The target was a type II toxin-antitoxin system RelE/ParE family toxin from Actinomycetota.

Target sequence: MGRGRGRIAQPLSVTRRVIIRPAAEQDITDAVDWYAGRAPEQIGRFLDELAAAVTRSAESPRLFRTVHREVRRAALRVFPYFVWFVLDDDADLVRVIAVTHYRRDPAVVRSRLEG

Starting binder sequence: MPPRSEILFALNSLVLKRFLERGMSREDAREFRESAMEDIERRAGASPEERAEYERRFREILA

Predicted structure:
Amino acid sequence: MGRGRGRIAQPLSVTRRVIIRPAAEQDITDAVDWYAGRAPEQIGRFLDELAAAVTRSAESPRLFRTVHREVRRAALRVFPYFVWFVLDDDADLVRVIAVTHYRRDPAVVRSRLEG
Amino acid sequence: MPPRSEILFALNSLVLKRFLERGMSREDAREFRESAMEDIERRAGASPEERAEYERRFREILA
Repeated sequence: MGRGRGRIAQPLSVTRRVIIRPAAEQDITDAVDWYAGRAPEQIGRFLDELAAAVTRSAESPRLFRTVHREVRRAALRVFPYFVWFVLDDDADLVRVIAVTHYRRDPAVVRSRLEG
Repeated sequence: MPPRSEILFALNSLVLKRFLERGMSREDAREFRESAMEDIERRAGASPEERAEYERRFREILA
């Protein structure tokens, strides 16, 4: 039942599909470039913390309240970065739209919603 | 459903591809891959099947 279009229900813990948008991919590589020049030994840890934040966002997106329109935000635990994401209702999908340092003006994230 | 290991692998693959585009040596790329696999196994946990798949996909990036 439900092959192709209809998913089998995920009754307990639902881990959604995740897409990292190209602009967020660029954000990630920019952050890694910064660490590569300053503290390359931190790259593995940064990516692990980022993966953990994306995992939490995919598993329980509604635990992160919306902060602007439909955008939600998850902080990394050790590194001063936010993962910005949207939950696509129709596709059971989390889209990561930005990964930004705490000091970055959030207007850049809002501009990506317009696109 | 992407497990944490798959997300971590995807992030390391993204970074490796960018570094290769910017002229990372093959020796440095091999070291990156080895470190990435160690991180995936240690921090996220990966089944033998997942490890084999990630190794294959890394080798495709380096080919």

All structures and outcomes described here were computed predictions, not measurements.

With L11V, the first change, the predicted association with the target deteriorated sharply. Binder L11, in the first helix, had rested against target L47, L50 and A51, whereas the valine variant could not be placed reliably on the target. Valine is shorter and less favorable in a helix, so it probably filled this hydrophobic patch poorly. The starting design remained the running best.

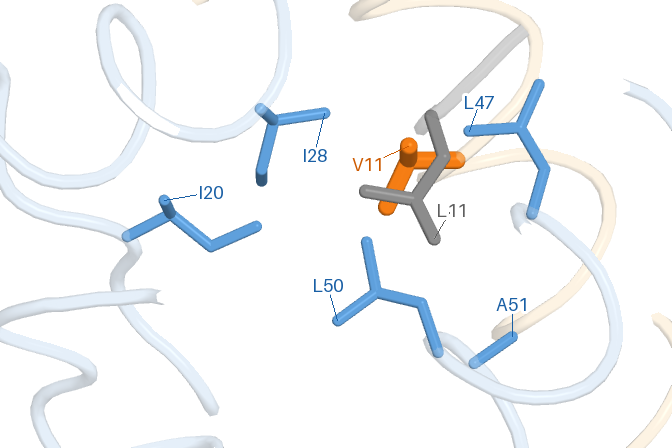
L11V is shown with the old side chain in gray, the new one in orange, and target residues, including L47, L50 and A51, in blue. Here and below, any dashes link polar atoms that lie close in one sampled model; a bond that most other predictions lack is treated as absent in the text.

With R43T, the binder was expected to bind far less tightly. Binder R43, in the second helix, had leaned on target D48, and the threonine variant had no convincing bound arrangement. That contact alone did not explain so large a loss, and the change was dropped.

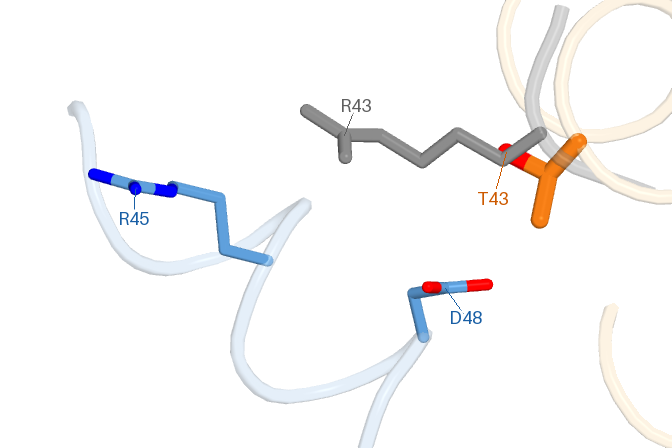
R43T is shown beside target R45 and D48.

The binder bearing L11M + L14M greatly underperformed the running best in the prediction. Both first-helix methionines reached target I20, and binder M11 added target V54, but position 11 lost target L47 and position 14 lost target T29. Binder V15 also left target L47. New salt bridges, from binder R18 and R22 to target E25 and D30 respectively, did not compensate. Flexible methionines may have fitted this surface less well than leucines.

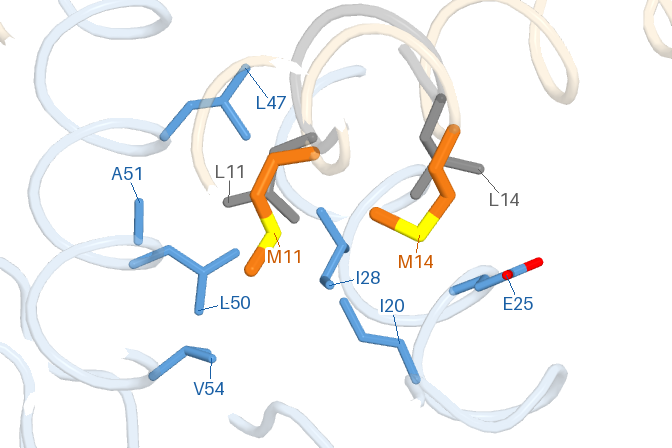
L11M + L14M is shown among target I20, E25, I28, L47, L50 and V54.

The next step was M1H, which helped predicted binding. Binder M1, in the N-terminal loop, had only grazed target T15, while histidine settled against target A58 and E59. Farther away, binder R18 gained hydrogen bonds to target Q26 and T29. The polar ring may have given the terminus a better resting place, and this variant became the running best.

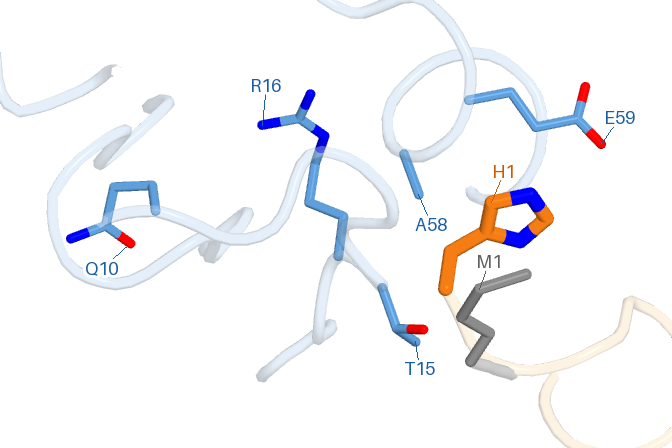
M1H is shown near target T15, A58 and E59.

For the N12M + R22Y variant, predicted affinity fell steeply. In the binder's first helix, M12 lay against target L47, which asparagine had scarcely reached, but Y22 kept only a faint contact with target D33 in place of arginine's salt bridge. The added hydrophobic contact was not enough to carry the pair, though neither change could be blamed separately.

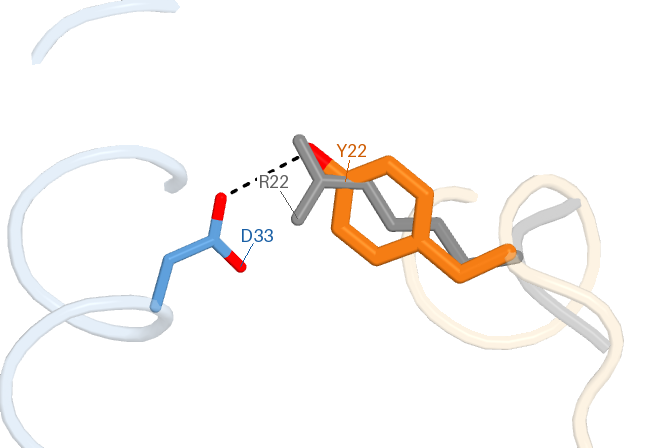
R22Y is shown beside target D33.

With N12Q + R18L, the modelled association deteriorated greatly. Binder Q12, like asparagine, only brushed target L47. Binder L18, in the first helix, still touched target T29 but could not make arginine's hydrogen bonds to target Q26 and T29. Losing that polar reach was a plausible cause, although R18L was not tested alone.

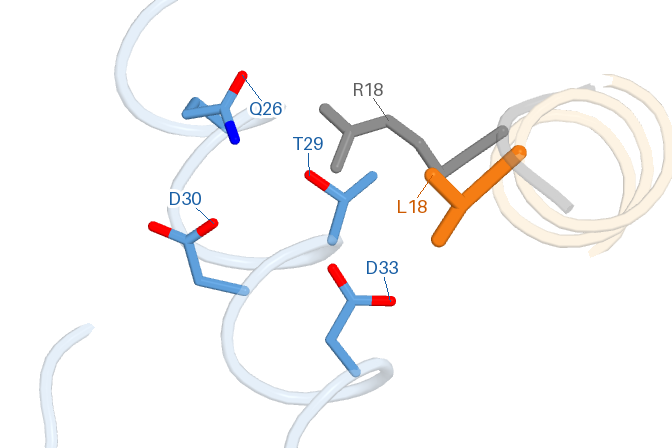
R18L is shown with target Q26, T29, D30 and D33.

With M37L, the binder was expected to bind about as tightly as before. Neither side chain at this second-helix position made lasting contact with the target, which probably explained the indifference. Binder R18 lost its hydrogen bond to target Q26 at no evident cost, and the running best kept M37.

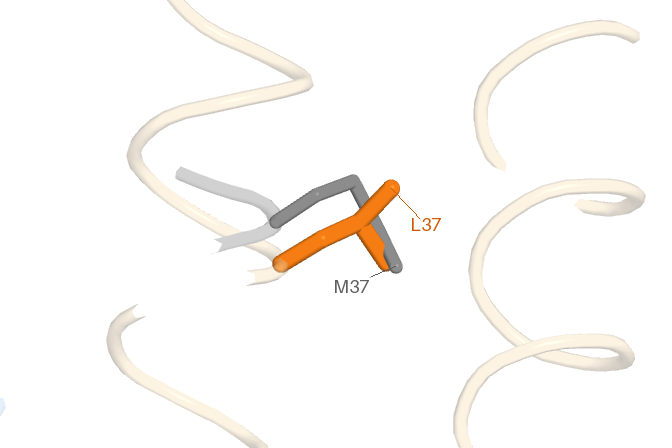
M37L is shown with no target residue close enough to draw.

The binder bearing H1T performed like the running best in the prediction. Threonine lay against target A58 and E59 just as histidine had, suggesting that this contact did not require a ring. Binder H1 was retained.

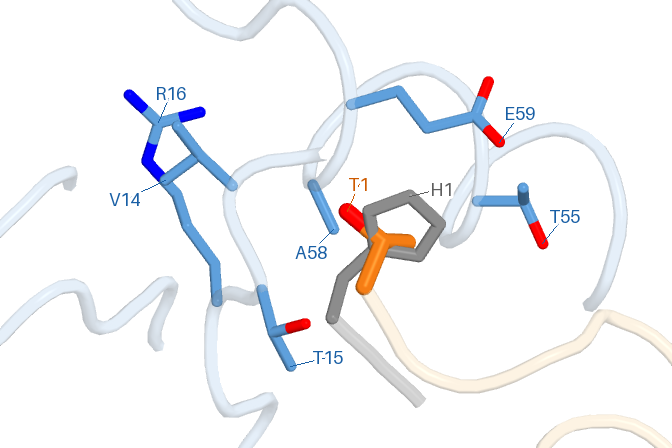
H1T is shown near target T15, A58 and E59.

Next came L11V + V15A, which badly hurt predicted binding. In the running best, binder L11 met target L50 and A51, while binder V15, a helical turn away, met target V32 and L47. With both shortened, no dependable bound structure emerged. Because L11V had already been damaging alone, this step said little about V15A.

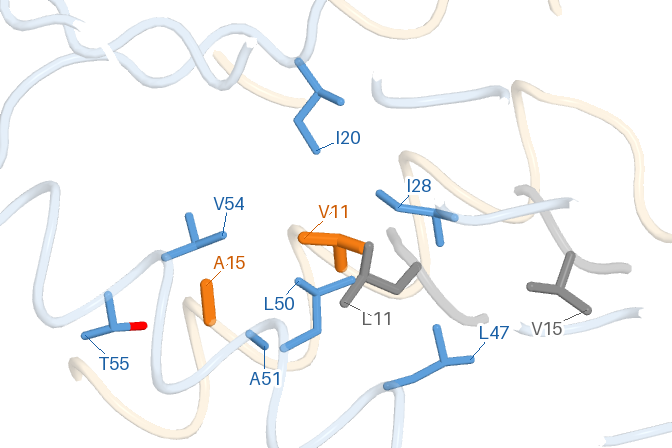
L11V + V15A is shown among target I28, L47, L50 and A51.

For the P2T + R4E + R43T variant, predicted affinity rose, making it the running best. Binder P2 had simply rested on target V18. Threonine kept that contact, hydrogen-bonded to the V18 backbone, and formed a backbone-to-backbone hydrogen bond with target R16. Unlike proline, it has a backbone NH and a hydroxyl, both suited to the edge of a strand. In the first helix, binder R4 had formed a salt bridge with target D48 and touched target A52, whereas E4 lay against target T55. Binder T43 still touched target D48, but binder H1 left target A58 and E59.

Binder F19 also gained contact with target A36, and binder D39 came near the like charge of target D48. The new hydrogen bonds may have outweighed the losses, but no change could take sole credit. R43T, so costly on its own earlier, evidently depended on the surrounding sequence.

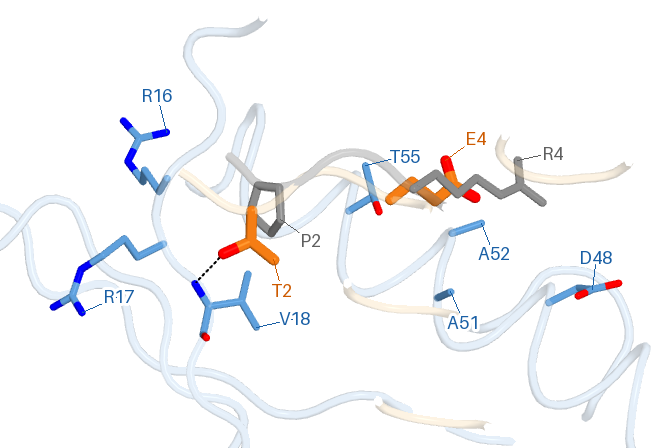
P2T + R4E is shown with target R16, V18, D48, A52 and T55.

With L8V, the predicted association deteriorated severely. Binder L8, in the first helix, had covered target L47 and A51, but valine hardly reached even A51. Binder T43 also lost touch with target D48. Hydrophobicity alone seemed insufficient here without the length of leucine.

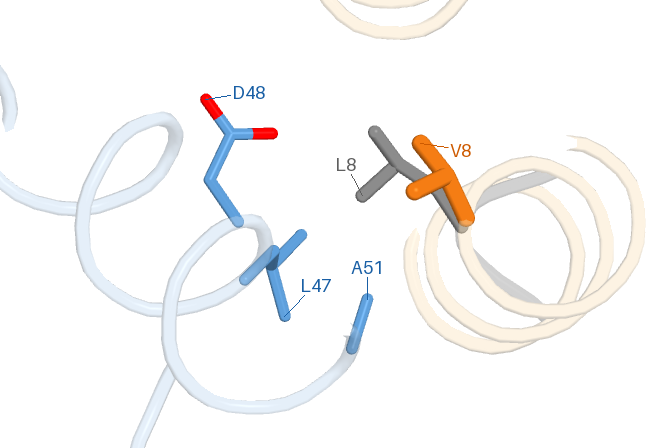
L8V is shown beside target L47, D48 and A51.

With E4L + I7H + N12T, the binder was expected to bind less tightly. Binder L4 met target A51 and A52 instead of T55, and binder T12 remained at the fringe of target L47. In the first helix, binder I7 had lain across target A51, V54 and T55. Histidine exchanged A51 for target V18 and hydrogen-bonded to T55, while binder T2 lost its hold on V18. The ring may have displaced the loop, though the three changes were not separated.

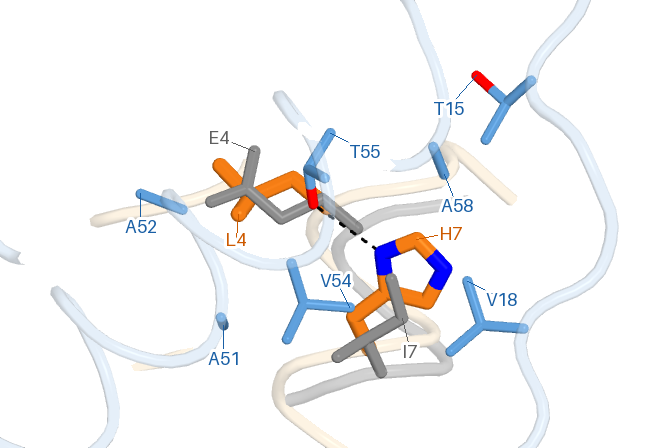
E4L + I7H is shown with target V18, A51, A52, V54 and T55.

The binder bearing T2I + R18Y + T43S was predicted to perform like the running best and was not adopted. Binder I2 lost threonine's hydrogen bonds and only skimmed target R16 and V18. Binder R18, by now salt-bridged to target D33, gave way to a tyrosine that hydrogen-bonded to D33 and still touched target T29. Binder S43 hydrogen-bonded to target D48, while binder R22 lost its salt bridge. Gains and losses may have cancelled.

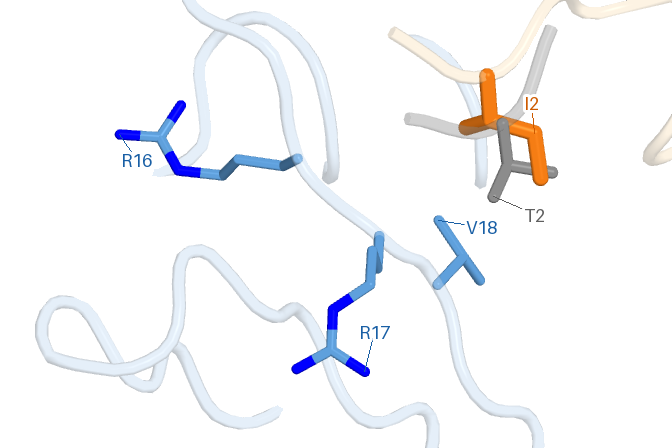
T2I is shown alongside target R16, R17 and V18.

The following step was L8N, which greatly hurt predicted binding. Asparagine still touched target A51 and made a hydrogen bond to target D48, but gave up target L47. Binder T2 and F19 also came away from target V18 and A36, respectively. As with L8V, the likely problem was lost hydrophobic contact with L47, for which a hydrogen bond was a poor substitute.

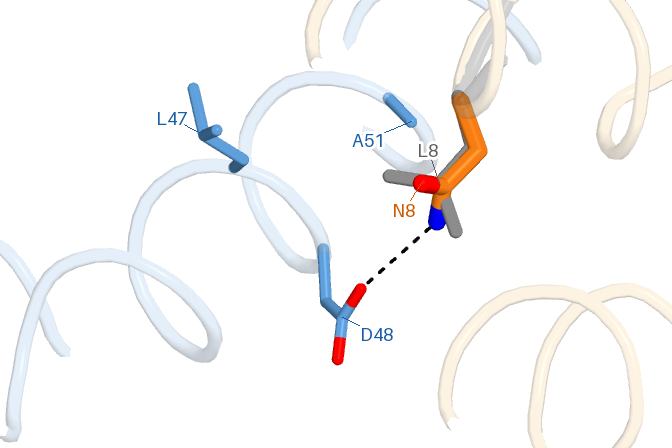
L8N is shown beside target L47, D48 and A51.

For the L11F + L14S + R18G variant, computed affinity fell far below the running best, and the binder found no trustworthy placement. Binder L11 had met target L50 and A51, binder L14 had met target E25, I28 and T29, and binder R18 had engaged target T29 and D33. Phenylalanine may have crowded its site, serine offered less nonpolar surface, and glycine could have loosened the helix. Any of these might have contributed.

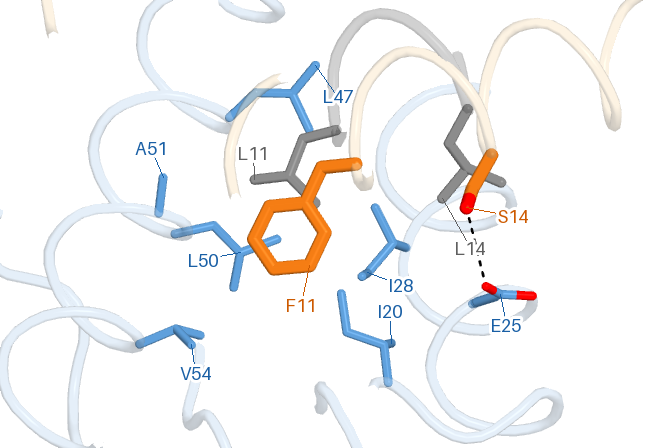
L11F + L14S is shown among target E25, I28, L50 and A51.

With L8K + R18S + T43N, the modelled association deteriorated sharply. Binder K8 formed a salt bridge with target D48 and kept target A51, but abandoned target L47. Binder S18 touched target T29 without reaching D33, and binder N43 made no persistent contact. The causes were mixed, but a third replacement of binder L8 had now coincided with losing L47 and faring much worse.

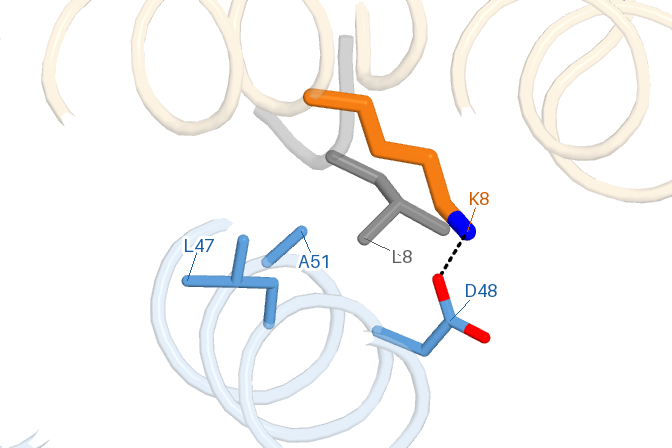
L8K is shown beside target L47, D48 and A51.

With R18H + R22M + D39Y, the binder was expected to bind about as tightly, so the running best stood. Binder H18 kept target T29 and hydrogen-bonded to target D33, while binder M22 made no stable contact, leaving D33 without either salt bridge. In the second helix, binder Y39 removed a like-charge pairing and lay against target G44, R45 and D48, although binder E4 now approached that same aspartate. The salt bridges appeared replaceable, at least in this combination.

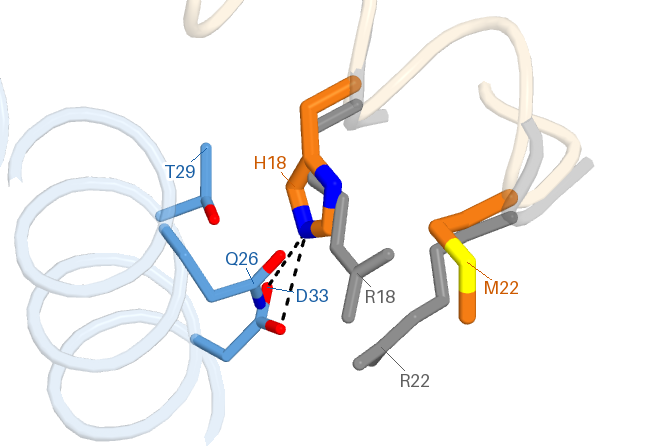
R18H + R22M is shown with target Q26, T29 and D33.

Then came N12Y + S35D, which helped predicted binding and was carried forward. Binder Y12 settled against target L47, which asparagine had only grazed, while binder F19 lost contact with target I43. Position 35, in the binder's second helix, had no regular target contact before or after. Aromatic packing on L47 was the more visible explanation, but methionine had also reached L47 in a much poorer variant, and an indirect effect of S35D could not be excluded.

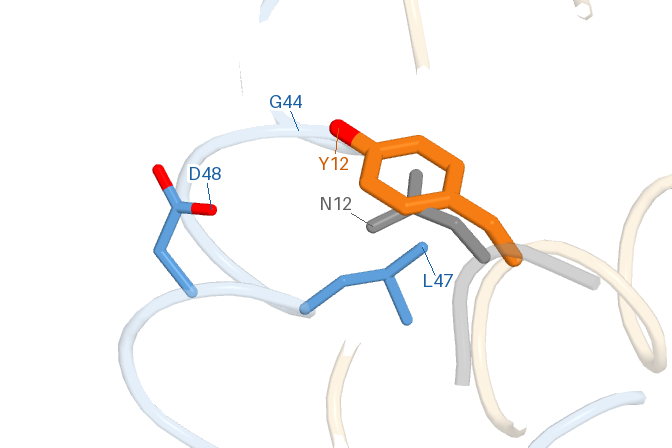
N12Y is shown near target G44, L47 and D48.

For the P3V + D39S + E50Q variant, predicted affinity fell. Binder positions 3, in the loop, and 50, in the third helix, made no sustained target contact in either form. Binder S39 replaced the like-charge pairing with a hydrogen bond to target D48, and binder Y12 bonded to D48 too. However, the binder shifted, separating its T2 from target V18 and its L8 from target L47. Those losses probably outweighed the new bonds, though the contacts did not reveal which change caused the shift.

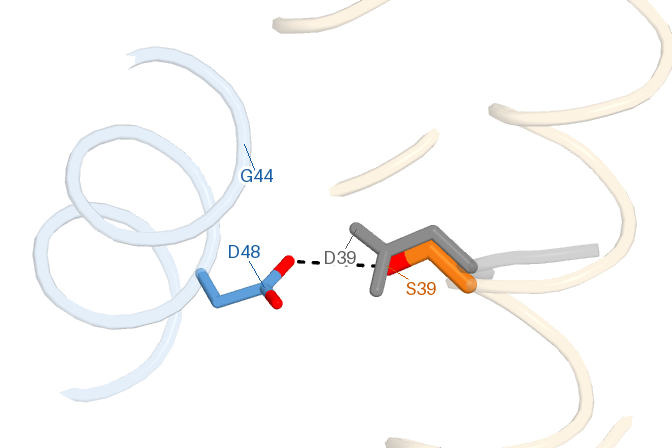
D39S is shown beside target G44 and D48.

The best design overall carried M1H + P2T + R4E + N12Y + S35D + R43T. It was predicted to bind far better than the starting design, with a confidently modelled interface.

Final binder sequence: HTPESEILFALYSLVLKRFLERGMSREDAREFREDAMEDIERTAGASPEERAEYERRFREILA

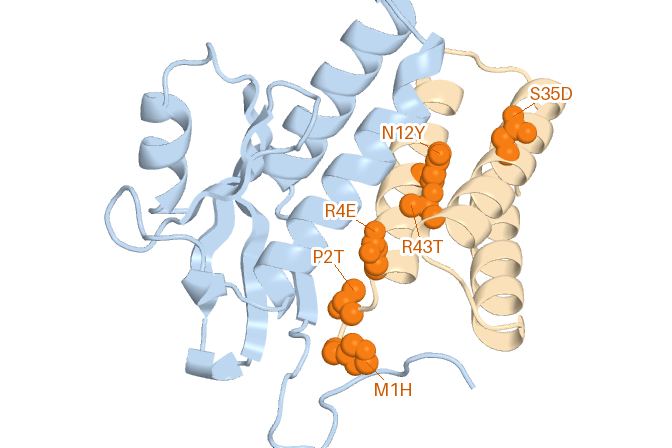
The final complex is shown with the target in pale blue, the binder in pale orange, and the side chains that differ from the start as orange spheres.

Taken together, the predictions favored a binder helix presenting a closely fitted hydrophobic face to target I28, V32, L47, L50, A51 and V54. The clearest preferences were for leucine at binder positions 8 and 11, where even valine was very costly. Binder I7, L14, V15 and F19 completed that face, although their individual contributions were not isolated, and tyrosine at position 12 extended it over target L47.

At the edges, the favored designs had threonine at binder position 2, bonding to the target backbone around V18, and a large hydrogen-bonding side chain at binder position 18, reaching target T29 and D33. Arginine served there, and tyrosine and histidine were tolerated alongside other changes. The predictions disfavored shortening the central leucines, making binder position 8 polar or charged, and gaining hydrogen bonds or salt bridges to target D48 at the expense of hydrophobic contact with target L47.